Reshaping a nanobody against a Rhodopirellula protein

The target is a cytoskeleton assembly control protein from the bacterium Rhodopirellula europaea, or possibly one domain of it. The site is a patch of strands and loops, with a helix at one edge, that presents a tryptophan and several positively charged side chains. The binder is a nanobody with three binding loops, CDR1, CDR2 and CDR3.

Target sequence: MTEKKVAKSVDVLDSTKTRTWIDNTGNWGTDGRLVEVRENEIQILKTNGRTCTVPMERLSEADRAYVDSIRAQVSELLFAMASVD

Starting nanobody: QVQLQESGGGLVQAGDSLRLSCAASGRTSSIDAMGWFRQAPGKEREFVAGISLVLGSTHYADFVKGRFTISRDNVKNTVYLQMNSLKPEDTAVYYCAAAESMPGDGGPSDFDYWGQGTQVTVSS

This is the structural model for those sequences.
Amino acid sequence: MTEKKVAKSVDVLDSTKTRTWIDNTGNWGTDGRLVEVRENEIQILKTNGRTCTVPMERLSEADRAYVDSIRAQVSELLFAMASVD
Amino acid sequence: QVQLQESGGGLVQAGDSLRLSCAASGRTSSIDAMGWFRQAPGKEREFVAGISLVLGSTHYADFVKGRFTISRDNVKNTVYLQMNSLKPEDTAVYYCAAAESMPGDGGPSDFDYWGQGTQVTVSS
């Protein structure tokens, strides 16, 4: 039960798609997929296989909304699984 | 691990043009941005121009006022700074810089790799 819930939330972050990330100035970017969400920062797995850590405040509005949508998906999954017991 | 090598600095007269080059080597596929900074004696290092290697966009400090142009050569992993209408106040050591992540406002702390610098001296 708990292992399946953990596996499903890991699948959400393991299945994220590569996207172009743009900073809050619009001048700079990076290509990669979201692999970790923390309170104030994220980790992006770049297309070259390296990771970078970006503070939430430095993301464009669209990229912050994307991160928030992933948070919501993980939260909904964990809530739904806890209710089945 | 990225190495940056500047070239093209020198002594010129006011009104002249100069083209700086920055050759990048090593793990250059990890680089999202490159740029130029300068430092005059007794002053802090300041942003001059930057280019996003991801978006292709360019960004300039206000003092540039259209006199400088940053560009890249994908084949040689080289970034250029074309400096036109040079003034004595442009005299400084010019540094190439590169970032593995988005540098934000273009401050020096947002850049991970630096060249050794090339001197530009503009006489009146």
């Amino acid at each position: 039960m708990t292992e399946k819930k953990v596996a499903k939330s890991v699948d959400v972050l393991d299945s994220t798609k590569t996207r172009t990330w743009i900073d809050n100035t619009g001048n700079w970017g990076t290509d990669g997929r979201l692999v970790e969400v923390r309170e104030n920062e994220i980790q992006i797995l770049k297309t070259n296989g390296r990771t970078c850590t970006v503070p939430m405040e430095r993301l464009s509005e669209a990229d912050r909304a994307y991160v928030d949508s992933i948070r919501a998906q993980v939260s909904e999954l964990l809530f739904a699984m806890a209710s089945v017991d | 691990q990225v190495q940056l090598q500047e070239s093209g600095g020198g002594l010129v007269q006011a009104g002249d043009s100069l083209r700086l080059s920055c050759a990048a080597s090593g793990r250059t596929s990890s680089i999202d941005a490159m740029g130029w900074f300068r430092q005059a004696p007794g002053k802090e290092r300041e942003f001059v121009a930057g280019i996003s290697l991801v978006l292709g966009s360019t960004h300039y400090a206000d003092f540039v006022k259209g006199r400088f142009t940053i560009s890249r050569d994908n084949v040689k992993n080289t970034v250029y700074l074309q400096m036109n209408s040079l003034k004595p106040e442009d005299t400084a050591v010019y540094y190439c810089a590169a970032a593995e992540s988005m540098p934000g406002d273009g401050g020096p702390s947002d850049f991970d790799y630096w060249g050794q610098g090339t001197q530009v001296t503009v006489s009146s």

Nothing here has been tested in an assay, and all structures and effects on binding are a model's predictions. Residues are numbered sequentially along each chain, without an antibody numbering scheme.

At the start, the binder's Ala33, Ser52, Leu55, Met102 and Pro103 gather around target Trp28. Its Asp32, Glu100 and Asp110 form salt bridges with target Lys46, Arg50 and Arg58, respectively. Each round makes substitutions in the best design so far, called the parent, and is judged against it.

Round 1 makes D32L in CDR1, where Asp32 hydrogen-bonds to target Thr30, rests against it and pairs with Lys46. Computed binding goes down, so the parent stays. The nanobody adopts a different pose, with Leu32 against target Val74 and Ser75. Leucine can supply neither the hydrogen bond nor the charge, which probably help to fix the original orientation.

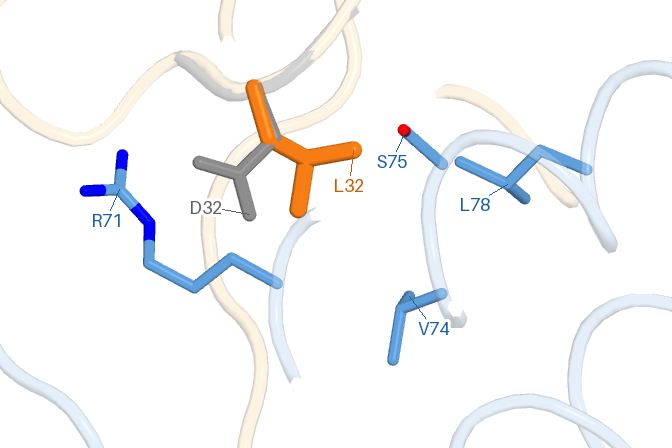
D32L near target Val74 and Ser75, with the old binder laid onto the new pose, the old side chain gray, the new one orange and target residues blue. Each close-up shows one of several predicted models, with close polar atoms joined by dashes; only those that persist from model to model count as bonds in the text.

Round 2 tries E100D+S101G in CDR3. Glu100 pairs with target Arg50 and makes a backbone hydrogen bond to Lys46, while Ser101 lies against target Cys52. The modelled interaction gets stronger, and this variant becomes the parent. Asp100 now forms salt bridges with both target Lys46 and Arg50 and hydrogen-bonds to Asn48, whereas Gly101 only grazes Lys46. The shorter acid seems to fit this basic cluster better, though glycine's flexibility may also contribute.

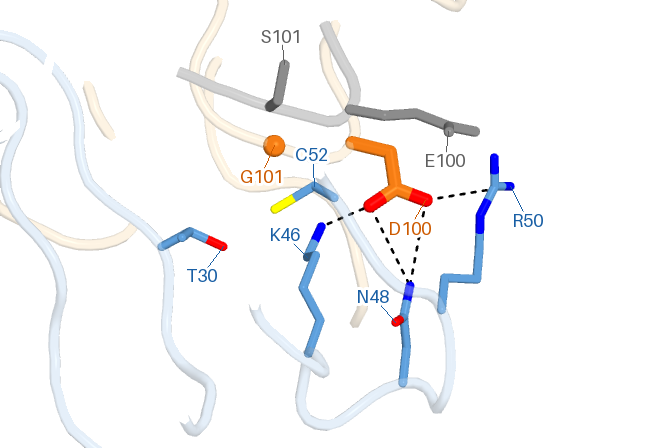
E100D+S101G with target Lys46, Asn48, Arg50 and Cys52.

Round 3 introduces G50D+Y113F. The binder's Gly50 and Tyr113 make only glancing contact with target Trp28 and Arg50, respectively. The pair comes out behind in the prediction. Asp50 presses against Trp28, Phe113 has no lasting contact, and binder Ser57 loses its hydrogen bond to target Asn27, although others form elsewhere. Placing a charge against the tryptophan may be costly, but the two substitutions cannot be separated.

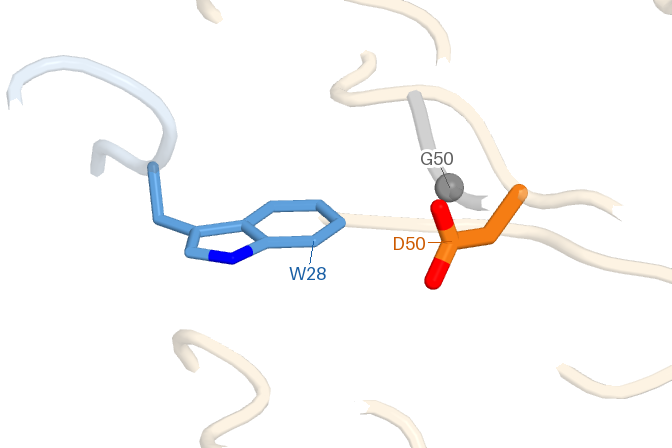
G50D beside target Trp28.

Round 4 tests L55P in CDR2, where Leu55 covers target Ile22, Trp28 and Gly29. Computed binding drops sharply, and the model cannot place the nanobody reliably. Proline lacks leucine's reach and restricts the backbone, so it may both uncover this nonpolar patch and distort the loop.

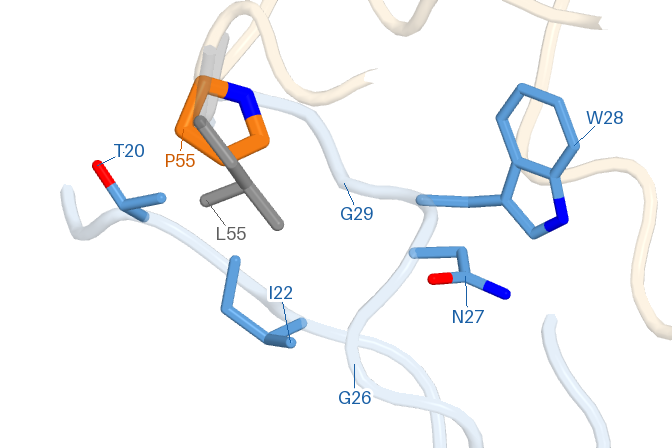
L55P with target Ile22, Trp28 and Gly29.

Round 5 combines S30A+G50H. Ser30 in CDR1 touches target Asn48 and makes a backbone hydrogen bond to Lys46, and Gly50 skims target Trp28. The modelled interaction gets much weaker. Ala30 keeps the backbone bond and His50 hardly reaches target Asn27, but binder Ala33 and Ser52 come away from Trp28, even as CDR3 gains contacts. Together with round 3, this suggests little room for a side chain at position 50, although neither round changes it alone.

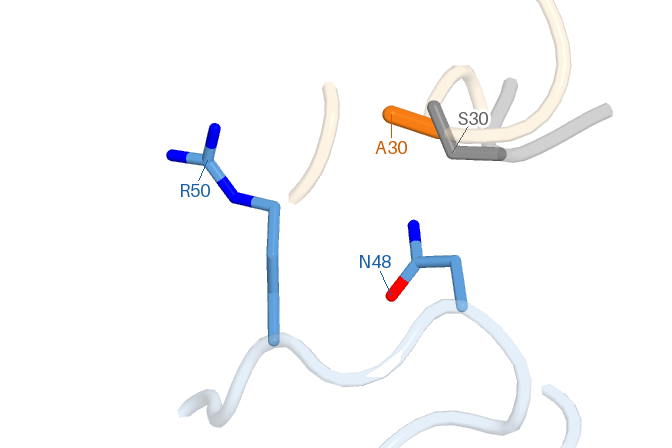
S30A near target Asn48 and Arg50.

Round 6 makes S57A+H59N in CDR2. Ser57 hydrogen-bonds to the backbone of target Asn27, and His59 leans on Asn27 and Trp28. The variant comes out ahead in the prediction and is the new parent. Asn59 keeps the same neighbours, while Ala57 gives up the hydrogen bond and lightly brushes target Gly26 and Asn27. These contacts do not explain the gain.

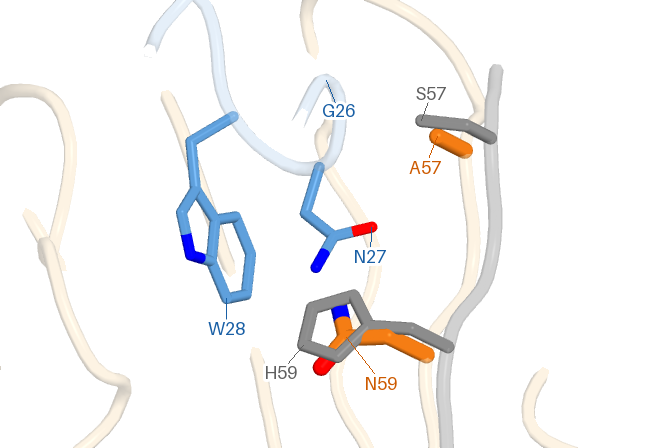
S57A+H59N with target Gly26, Asn27 and Trp28.

Round 7 tries V54S+M102T. The binder's Val54 sits on target Gly29 and Thr30, and Met102 stretches across target Asp23, Trp28, Gly29, Thr30 and the target's own Val54. Computed binding falls steeply, with no dependable pose. Both replacements are smaller and more polar, so lost hydrophobic packing is a likely cause, at either position or both.

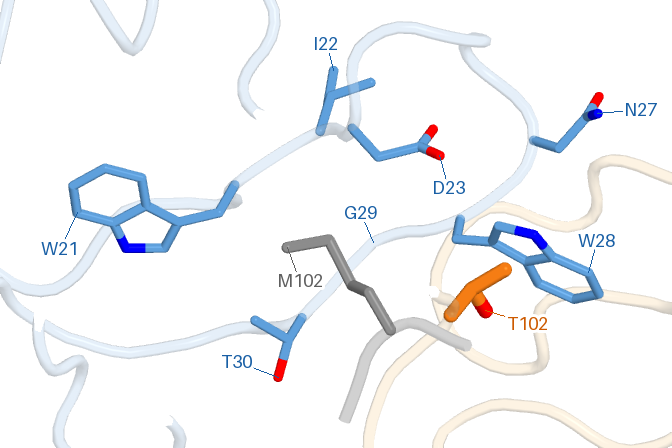
M102T laid onto the earlier design's pose, near target Asp23, Trp28, Gly29 and Thr30.

Round 8 pairs S29D+M102I. The binder's Ser29 just reaches target Asn48, and Met102 spans the patch around Trp28. Predicted binding is about level, and the parent is retained. Asp29 finds no regular partner, Ile102 keeps methionine's contacts except target Val54, and binder Gly104 gains a backbone hydrogen bond to target Arg58. A hydrophobic side chain of similar size appears acceptable at position 102.

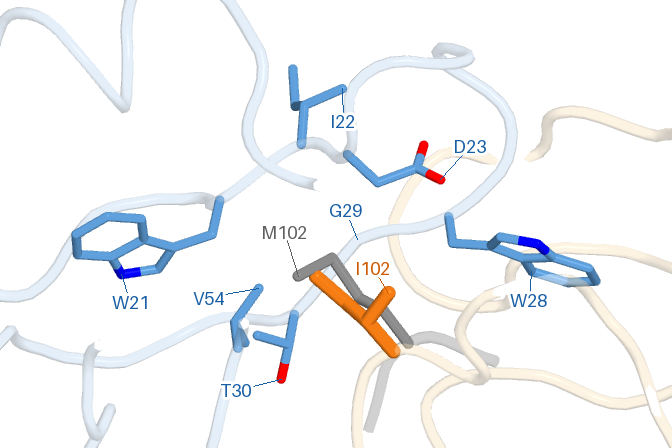
M102I with target Asp23, Trp28, Gly29, Thr30 and Val54.

Round 9 introduces A33M+V54N. Ala33 in CDR1 abuts target Trp28, and binder Val54 covers target Gly29 and Thr30. The variant lands far behind in the prediction, and its placement is uncertain. Methionine may crowd the tryptophan, or asparagine may be too polar for valine's place.

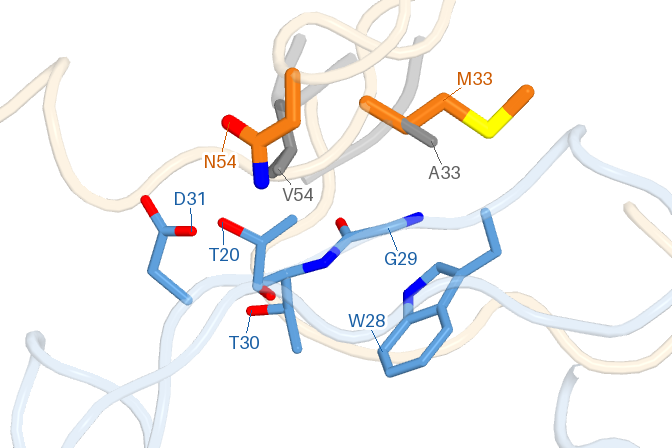
A33M+V54N near target Trp28, Gly29 and Thr30.

Round 10 tests G104L in CDR3, where Gly104 makes a backbone hydrogen bond to target Trp28. Computed binding goes up, and the substitution is carried forward. Leu104 lies against target Asp23 and Arg58, with its backbone bond now going to Arg58, while binder Met102 lets go of Asp23. Leucine probably fills space that glycine leaves empty. Even a charged residue such as arginine offers a hydrocarbon stretch to pack against.

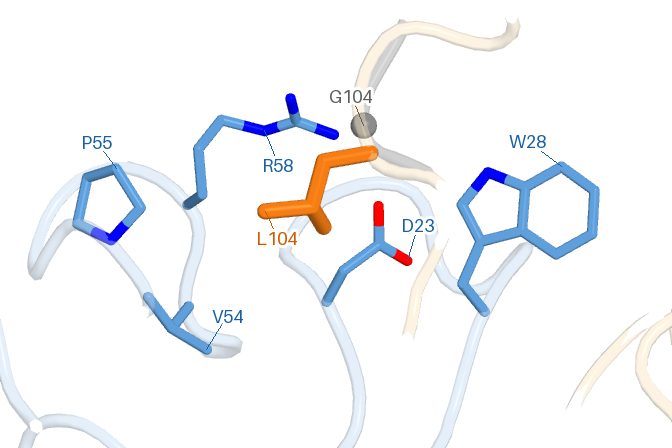
G104L with target Asp23, Trp28 and Arg58.

Round 11 makes P103W+L104G. Pro103 rests on target Trp28 and makes a backbone hydrogen bond to it, and Leu104 contacts target Asp23 and Arg58. The modelled interaction weakens greatly. Trp103 spreads over a broad area including target Gly29, Thr30 and Val54, all of which binder Met102 loses, and Gly104 keeps only the backbone bond to Arg58. The new ring seems to displace methionine, on top of the loss of leucine's packing.

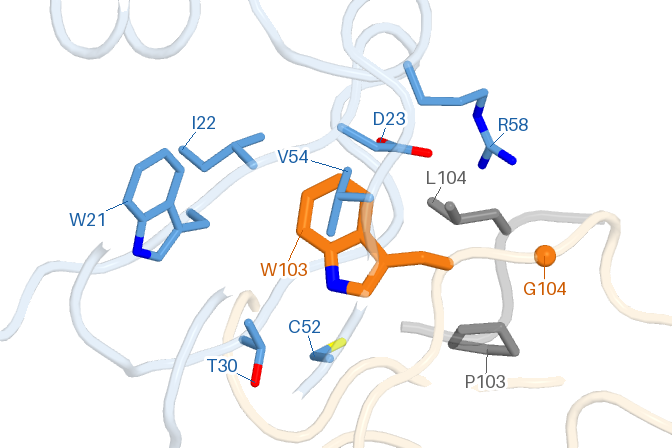
P103W+L104G with target Trp21, Asp23, Thr30, Val54 and Arg58.

Round 12 tries L55I, at the leucine that lies over target Ile22, Trp28 and Gly29. Computed binding is essentially unchanged, so Leu55 stays. Isoleucine holds on to Ile22 and Trp28 but not Gly29, suggesting that covering those two hydrophobic side chains matters more than the exact branching.

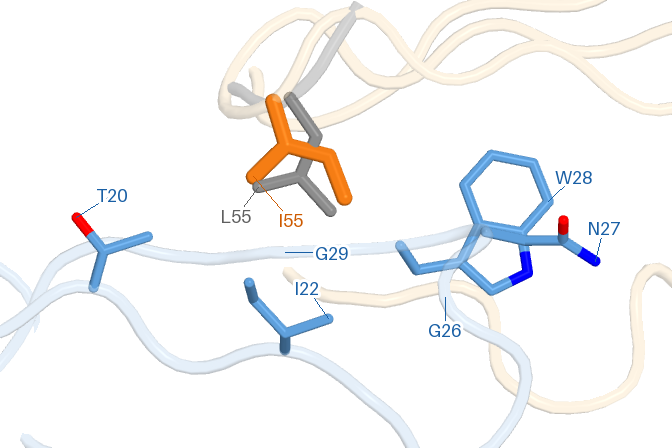
L55I beside target Ile22, Trp28 and Gly29.

Round 13 combines A33W+P103N, changing two binder residues that both touch target Trp28. The result trails the parent by a wide margin in the prediction. The pose shifts, with Trp33 against target Ile22, Trp28 and Gly29 and hydrogen-bonded to the Asn27 backbone, while Asn103 makes no consistent contact. Added bulk at position 33, the missing proline or both may spoil the fit around the target's tryptophan.

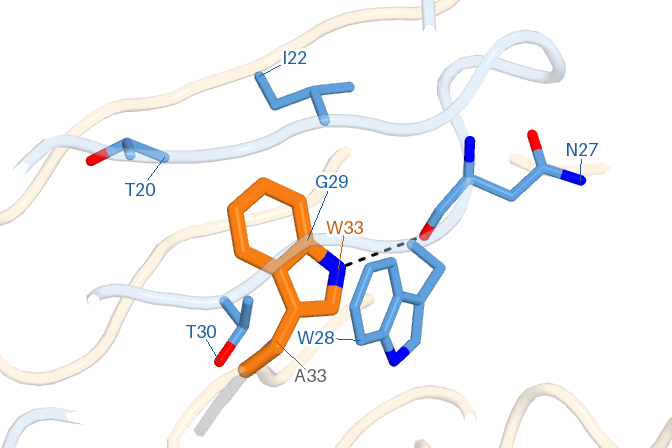
A33W near target Ile22, Asn27, Trp28 and Gly29, with the old binder laid onto the new pose.

Round 14 introduces D100H+L104V. Asp100 engages target Lys46, Asn48 and Arg50, and Leu104 meets target Asp23 and Arg58. Computed binding goes down a long way. Val104 preserves leucine's contacts and binder Met102 gains some, but His100, though still beside Lys46 and Arg50, loses the salt bridges and the bond to Asn48. The missing negative charge is the likelier cause, although the shorter valine may share the blame.

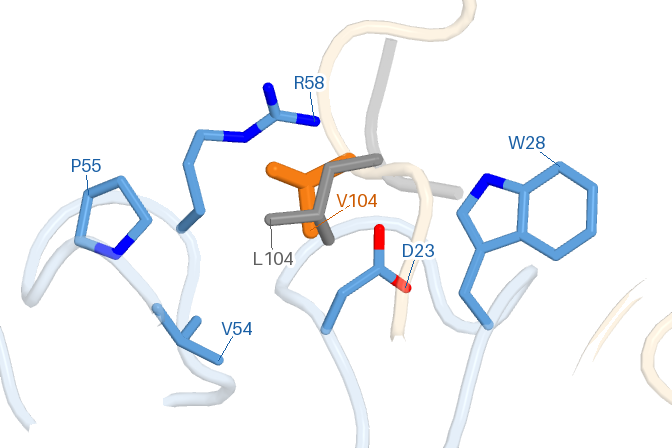
L104V with target Asp23, Trp28 and Arg58.

Round 15 tests D32Q+L55S. Asp32 bonds with target Thr30 and Lys46, and Leu55 shields target Ile22, Trp28 and Gly29. The modelled interaction becomes far weaker, and no trustworthy pose emerges. One substitution removes a charge and the other a hydrophobic side chain, and rounds 1 and 4 suggest that either position could be responsible.

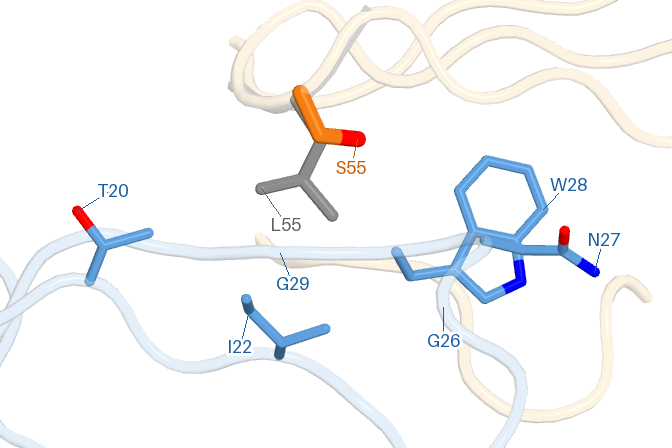
L55S laid onto the earlier design's pose, near target Ile22, Trp28 and Gly29.

Round 16 makes D100G+P103W, replacing the acid paired with target Lys46 and Arg50 and the proline on target Trp28. This variant comes out far behind in the prediction, and the model settles on no clear arrangement. It plausibly suffers both from lost salt bridges and from crowding within CDR3.

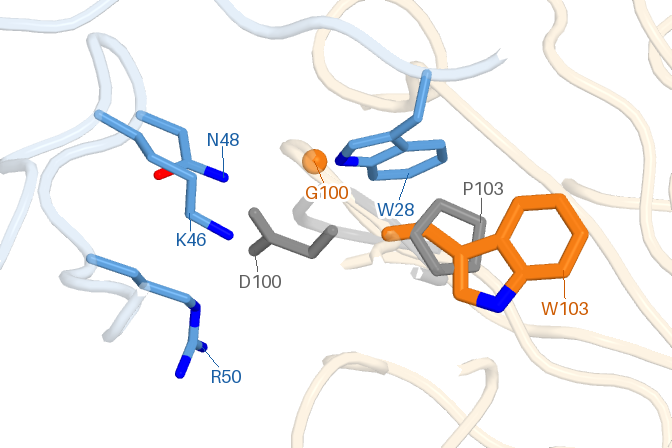
D100G+P103W with target Trp28, Lys46, Asn48 and Arg50.

Round 17 tries L55K, again where leucine meets target Ile22, Trp28 and Gly29. Computed binding goes down. Lys55 retains only the contact with Ile22. Its hydrocarbon stem may partly stand in for leucine, while its charged tip probably prefers water to this nonpolar surface.

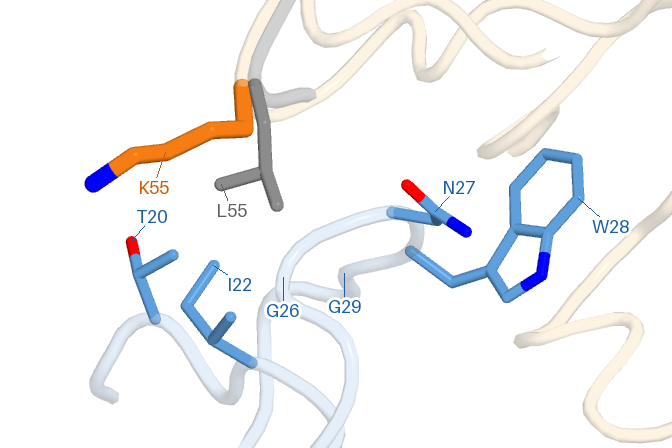
L55K near target Ile22, Trp28 and Gly29.

Round 18 tests M102Y. In the current parent, Met102 nestles against target Trp28, Gly29, Thr30 and Val54. The modelled interaction gets much weaker. Tyr102 keeps all these neighbours and adds target Asp23, while binder Leu104 trades Asp23 for target Pro55. The contacts alone do not account for so large a loss, but a rigid ring may fit poorly where methionine, and apparently isoleucine, can sit.

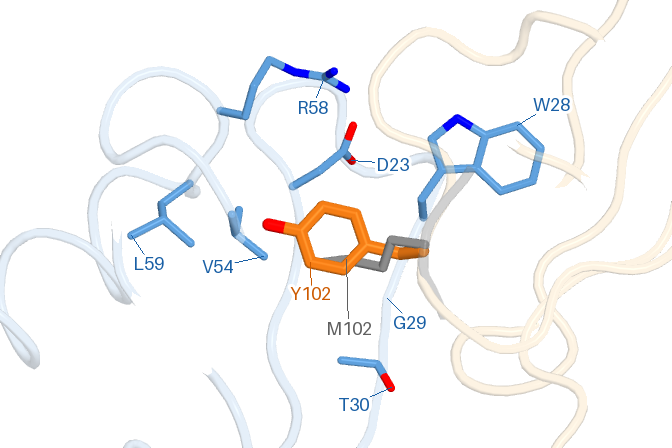
M102Y with target Asp23, Trp28, Gly29, Thr30 and Val54.

Round 19 combines T58H+P103F. The binder's Thr58 scarcely meets target Asn27, while Pro103 both packs against and hydrogen-bonds to target Trp28. Computed binding falls heavily. His58 has no stable contact, and Phe103 touches Trp28 without the backbone bond. Binder Met102 leaves Trp28 and picks up target Ile22 and Asp23. As in round 11, a large ring at position 103 seems to disturb its neighbour, though the effect is not isolated.

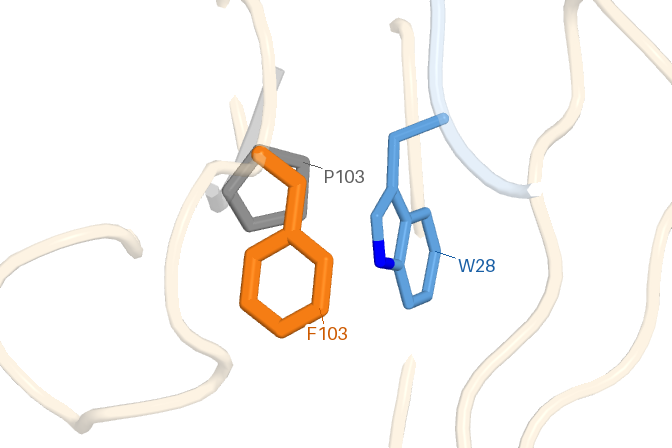
P103F beside target Trp28.

The best design overall is the one from round 10, which carries S57A+H59N+E100D+S101G+G104L. It comes out far ahead of the starting nanobody in the prediction, and its interface is modelled with confidence.

Final nanobody: QVQLQESGGGLVQAGDSLRLSCAASGRTSSIDAMGWFRQAPGKEREFVAGISLVLGATNYADFVKGRFTISRDNVKNTVYLQMNSLKPEDTAVYYCAAADGMPLDGGPSDFDYWGQGTQVTVSS

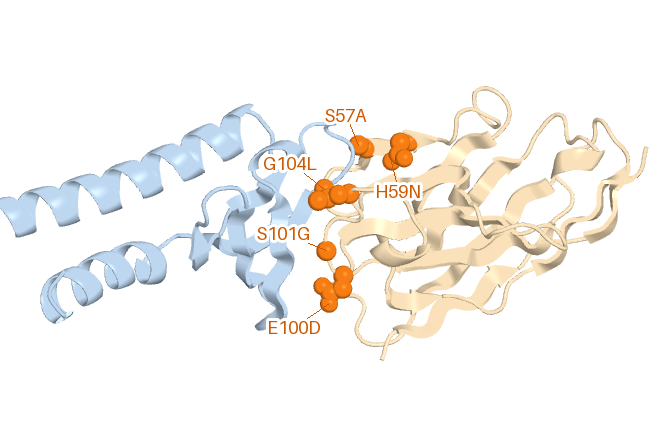
The whole final complex, with the target pale blue, the binder pale orange and the side chains that differ from the start as orange spheres.

For this target, the predictions favor a snug, mostly nonpolar collar around Trp28. On the binder, that means leucine or isoleucine at 55, methionine or probably isoleucine at 102, and leucine at 104 to reach target Asp23 and Arg58. Binder Ala33, Gly50, Val54 and Pro103 also look worth keeping, though they are only ever changed alongside another residue. Ala57 and Asn59 are favored as a pair, for no evident structural reason.

Around that core, the predictions favor acids facing the target's basic residues: binder Asp32 for target Lys46, and binder Asp100, accompanied by Gly101, for target Lys46 and Arg50. Binder Asp105 adds a salt bridge to target Arg58 in the final model. The changes to avoid are removing the charge at 32 or 100, putting proline or a polar side chain at 55, and introducing large aromatic rings at 102 or, most likely, at 33 and 103, even when they touch more of the target.